Designing an antibody against Mycoplasma genitalium MG141.1

The target, uncharacterized protein MG141.1: MQLITRLCLLTRKHFVKRELLRLVKLDNQLEIDLNQNLKGRGYYLSVFGLKLDKKHLKAVVEKHLKVSCNDAKLTAMITALQQLAQDEKK

The starting antibody Fv: VH: QVQLVQSGAEVKKPGASVKVSCKASGYTFTTYFMNWMRQAPGQGLEWMGWINPLTGRTTYADKFQGRVTFTLDTSISTAYMELSRLRSDDTAVYYCARIVPLRGRTLDYWGQGTLVTVSS VL: DVVMTQSPLSLPVTLGQPASISCRSSQSLVSDDGYSYLHWYLQKPGQSPQLLIYLASNRFSGVPDRFSGSGSGTDFTLKISRVEAEDVGVYYCMQTLQVPPTFGQGTKLEIK

The site combines a hydrophobic patch (L21, I32, L34, L84) with charged residues (K17, R18, E31, D87, E88). The VH loops cover the patch, while VL CDR1 meets the target's N-terminus, K17 and R18. Numbering is sequential along each chain; binder residues are marked VH or VL, and unmarked residues are the target's. All structures and outcomes here are computed predictions, untested by experiment.

1. Are the VH swaps R to Y at position 57 and V to L at position 100 likely to harm binding? No, they are predicted to help greatly, and this variant becomes the reference. In CDR2, VH Y57 keeps the arginine's contacts with L26 and E31 and adds L38, plausibly because a ring suits these leucines. VH position 100 makes no lasting contact before or after, though neighbouring VH P101 now reaches L21. Neither swap can be credited alone.

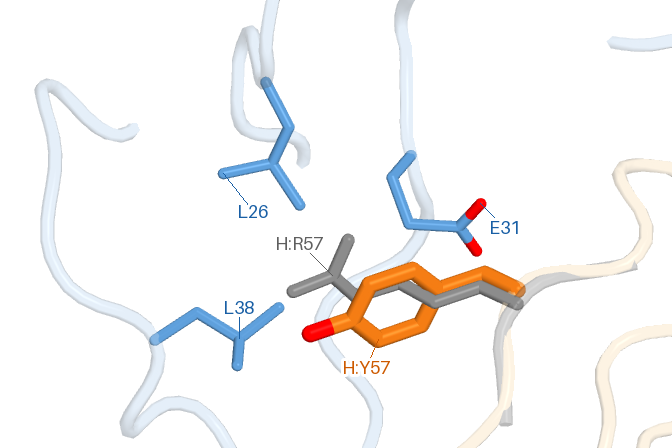
VH R to Y at position 57, with the old side chain gray, the new one orange, and target L26, E31 and L38 blue. Each close-up shows one of several predicted models, with close polar atoms joined by dashes; a bond that most other predictions lack is treated as absent in the text.

2. Would VH F to Y at position 33 and L to V at 102, with VL D to V at 33 and T to Q at 96, make the binder better? Probably not; it looks far worse. The variant cannot be placed reliably, so its contacts are unknown. The swaps put at risk VH F33 against I32 and L34, VH L102 against L21 and V47, and the hydrogen bond from VL D33 to the R18 backbone.

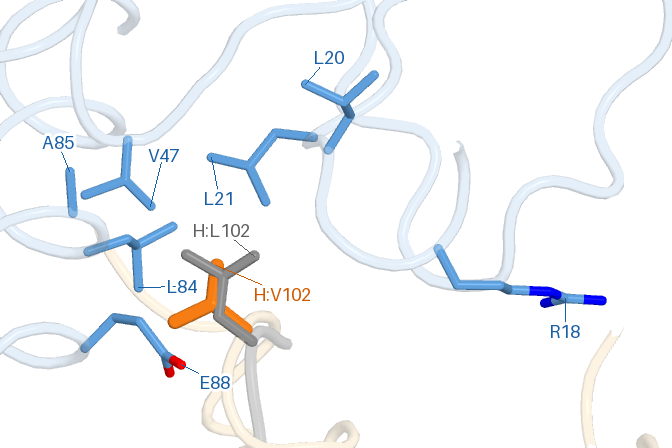
VH L to V at position 102, with target R18, L21, V47 and E88.

3. Do the VH swaps F to Y at position 33, L to W at 102, R to H at 103 and R to K at 105 help, hurt or do neither? They hurt badly in the prediction. VH Y33 adds hydrogen bonds and VH W102 spreads onto L20, L84 and A85, but the backbone bond to R18 disappears, and VH K105 lacks the arginine's hold on N35. New contacts need not mean a better fit.

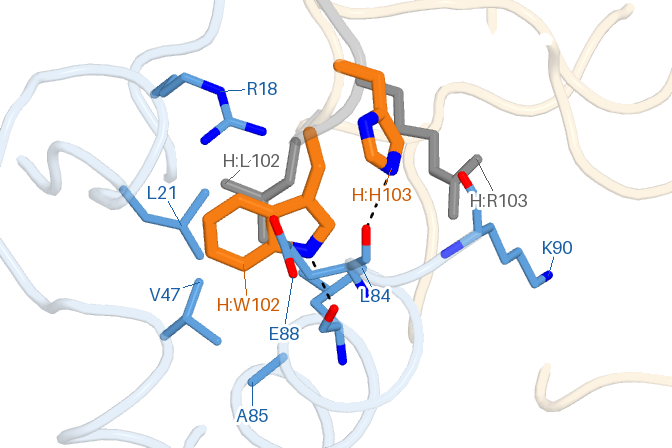
VH L to W at position 102 and R to H at 103, with target R18, L21, E88 and K90.

4. Would you keep or drop a variant with VH P to L at position 101 and R to L at 105, plus VL D to E at 33 and G to D at 34? Drop it; predicted binding suffers greatly. VH L101 retains the hydrophobic contacts and adds a backbone bond to E88, but VH L105 loses the hydrogen bonds to L34 and N35. VL E33 leaves V16 and R18 for the N-terminus, where VL D34 only grazes L3. Lost polar anchors may outweigh the gains.

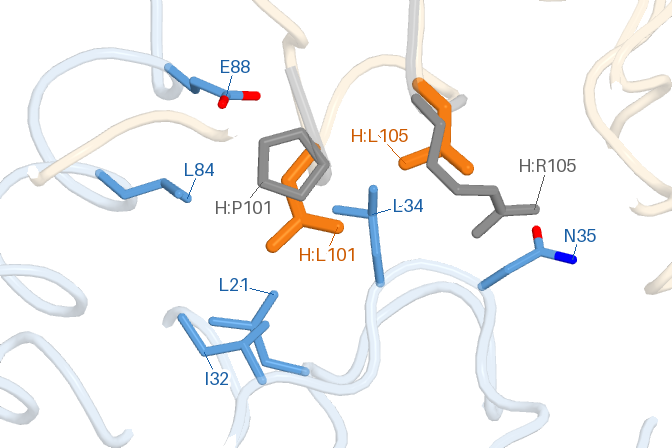
VH P to L at position 101 and R to L at 105, with target L21, L34, N35 and L84.

5. Should VH T to G at position 31, paired with VL Y to D at 35, be avoided? Yes, modelled binding drops sharply. Glycine gives up the threonine's hydrogen bond to Q83 and most of its contact with A80 and L84. VL D35 replaces aromatic packing against R18 with a salt bridge, while VL L55 and VH L102 lose their contacts with that arginine. Either swap could be responsible.

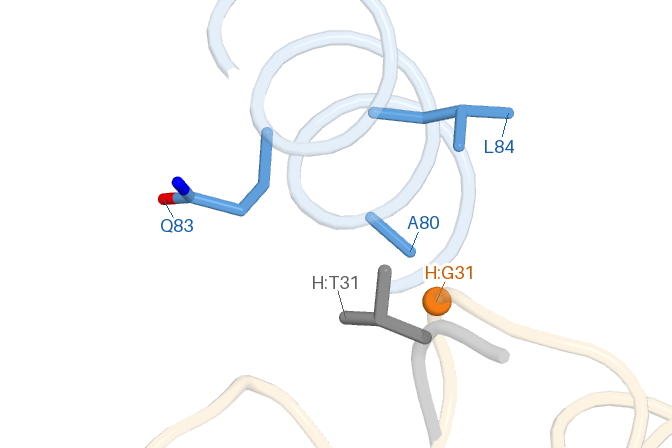
VH T to G at position 31, with target A80, Q83 and L84.

6. Is the binder worse than the reference after VH Y to K at position 32? Yes, it is predicted to bind far worse. This CDR1 lysine trades a hydrogen bond to D87 for a salt bridge, but VH T31 lets go of Q83 and L84, and VH P101 of L21. The charge pair apparently fails to repay the disturbance around it.

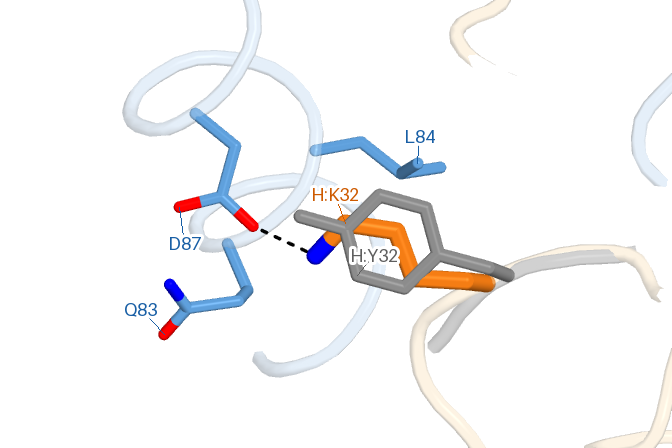
VH Y to K at position 32, with target Q83, L84 and D87.

7. Is VH Y to K at position 32 likely to be harmful alongside VH P to I at 101? No, the pair is likely neutral, and the reference stays. VH K32 now pairs with both D87 and E88. In CDR3, VH I101 still meets L21, L34 and L84 and adds a backbone hydrogen bond to E88, perhaps through the amide hydrogen that proline lacks. Comparison with variant 6 suggests that isoleucine offsets the lysine's cost.

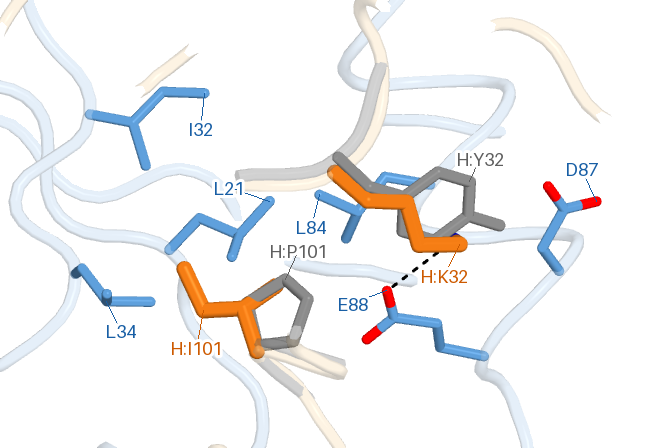
VH P to I at position 101 and Y to K at 32, with target L21, L34, D87 and E88.

8. Would the VH swaps T to N at position 31, F to Y at 33, P to F at 101 and L to W at 102 improve the binder? Probably not; it looks much worse. No dependable arrangement of the complex emerges. In the reference, VH P101 and VH L102 both lie against L21, so two large rings might crowd the patch, though no contacts confirm this.

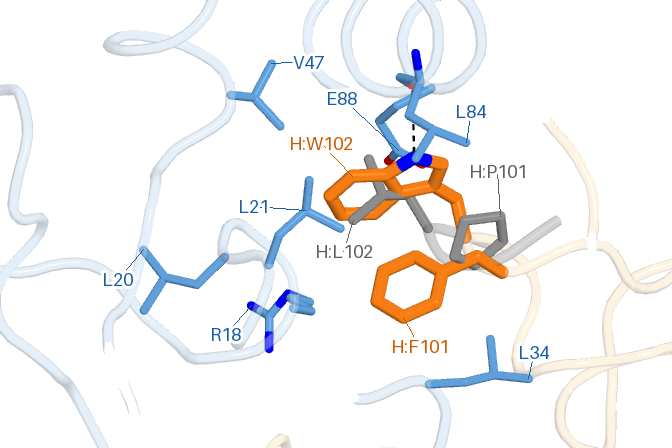
VH L to W at position 102 and P to F at 101, with target L21, L34, V47 and L84.

9. How would you rate VH T to Y at position 28, F to Y at 33, P to W at 101 and R to V at 103: helpful, harmful or neutral? Very harmful, by prediction. The binding geometry is too uncertain to show why. Tryptophan may be too bulky for the proline's place, and valine cannot reproduce an arginine side chain's hydrogen bond to the K90 backbone.

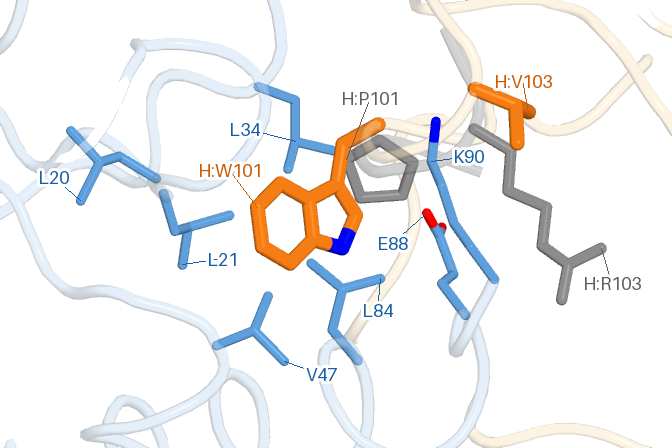
VH P to W at position 101 and R to V at 103, with target L21, L34, L84 and K90.

10. Would you keep or drop VH Y to F at position 32, N to R at 52 and R to Y at 105, with VL L to Y at 97? Drop them; computed binding falls steeply, and the variant's placement is unreliable. All three replaced VH residues make hydrogen bonds in the reference, to D87, E31 and N35 respectively, so disrupting these is a plausible cause.

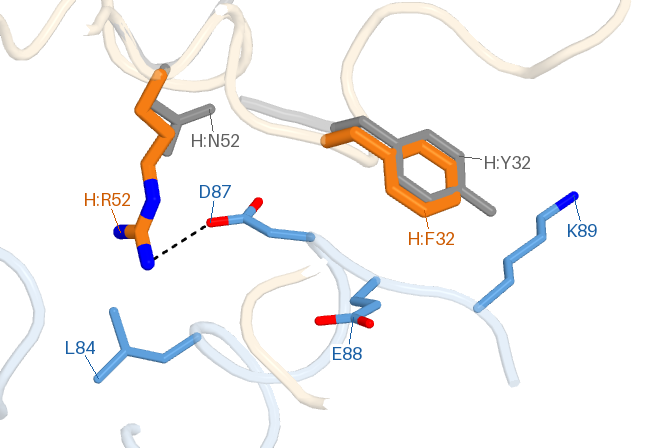
VH Y to F at position 32 and N to R at 52, with the old binder overlaid on the new pose beside target L84, D87, E88 and K89.

11. Should you avoid combining VH Y to K at position 32, P to I at 101 and T to V at 106 with VL S to D at 31? No, predicted binding rises slightly, and this becomes the reference. VH K32 and VH I101 engage D87 and E88 much as in variant 7. VL D31 forms a salt bridge with K17, which the serine only brushes. That could explain the gain, although VH V106, with no persistent target contact, may contribute indirectly.

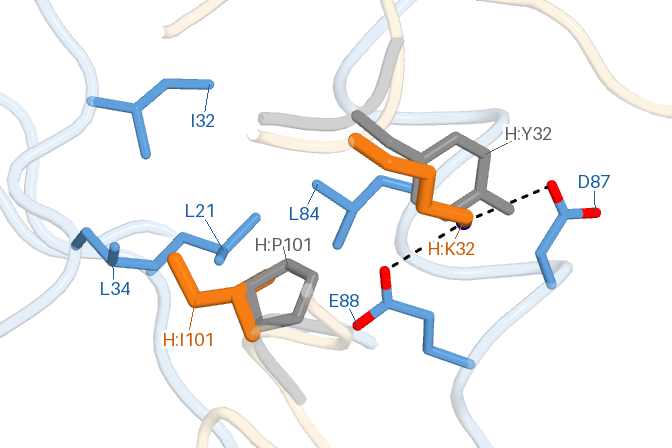
VH P to I at position 101 and Y to K at 32, with target L34, L84, D87 and E88.

12. Is the binder worse than the reference after VH Y to I at position 57 and VL V to N at 99? Probably, though the prediction leaves some doubt. VH I57 touches E31 but misses L26 and L38, suggesting that the ring's reach matters. VL N99 exchanges packing against N35 for a hydrogen bond, while VL L97 loses its backbone bond to the same residue.

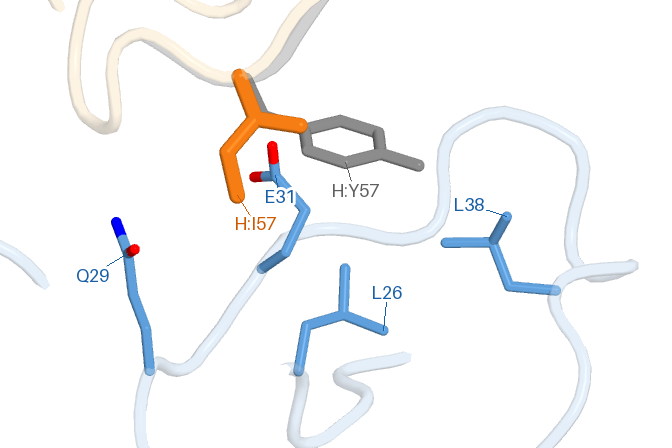
VH Y to I at position 57, with target L26, Q29, E31 and L38.

13. Is VL V to L at position 30 likely to harm binding? No, it is likely neutral, and the reference stays. Both side chains rest against M1, so the extra carbon in this CDR1 residue seems to add little. Elsewhere, VL Y54 gains contact with K90 and VL D31 loses its packing against K17.

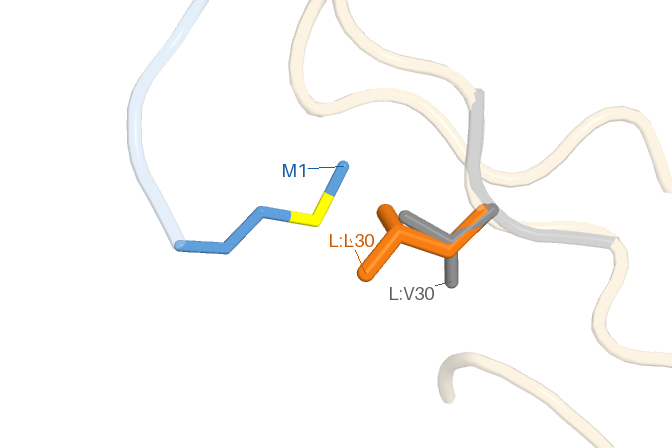
VL V to L at position 30, with target M1.

14. Would VL P to S at position 100 make the binder better? Probably yes, by a slight predicted margin, and the swap is kept. Neither residue at this CDR3 position makes sustained contact with the target, and VH W50, VH R105 and VL L97 each lose an interaction with N35. The contacts do not explain the improvement.

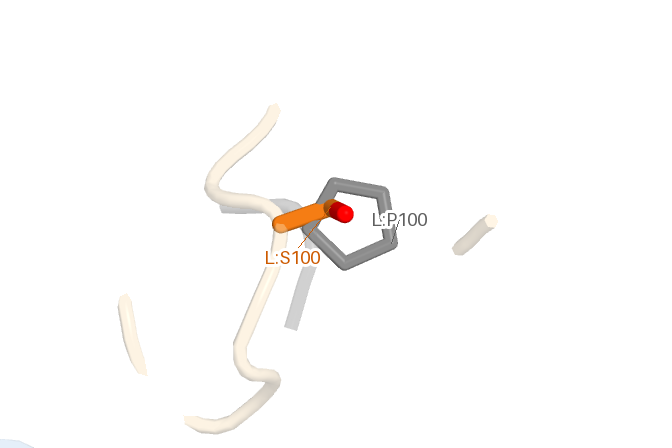
VL P to S at position 100, with no target residue near enough to draw.

Variant 14 is the best overall, predicted to be far better than the start. It carries VH K32, VH Y57, VH L100, VH I101, VH V106, VL D31 and VL S100.

Its sequence: VH: QVQLVQSGAEVKKPGASVKVSCKASGYTFTTKFMNWMRQAPGQGLEWMGWINPLTGYTTYADKFQGRVTFTLDTSISTAYMELSRLRSDDTAVYYCARILILRGRVLDYWGQGTLVTVSS VL: DVVMTQSPLSLPVTLGQPASISCRSSQSLVDDDGYSYLHWYLQKPGQSPQLLIYLASNRFSGVPDRFSGSGSGTDFTLKISRVEAEDVGVYYCMQTLQVSPTFGQGTKLEIK

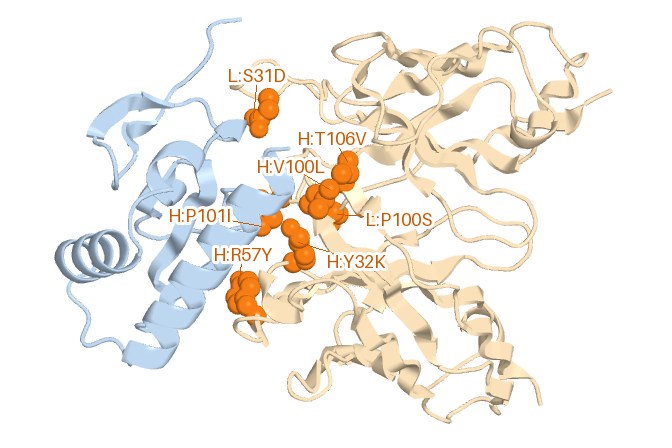
The final complex, with the target pale blue, the binder pale orange, and side chains changed from the start as orange spheres.

The predictions favor a hydrophobic centre: medium aliphatic side chains at VH 101 and 102 against L21 and L84, and aromatic VH F33 and VH W50 against L34. Tyrosine at VH 57, beside L26 and E31, brings the largest gain jointly with VH L100. Around this centre, they favor threonine at VH 31, hydrogen-bonding partners for E31 at VH 52 and 55, arginines at VH 103 and 105, and aspartates at VL 31 to 33 facing R6, K17 and R18.

They argue against lysine at VH 32 without isoleucine at VH 101. Tyrosine at VH 33, rings at VH 101 or 102, and replacements for either arginine also warrant caution: each appears only in variants predicted to be far worse, though always among other swaps.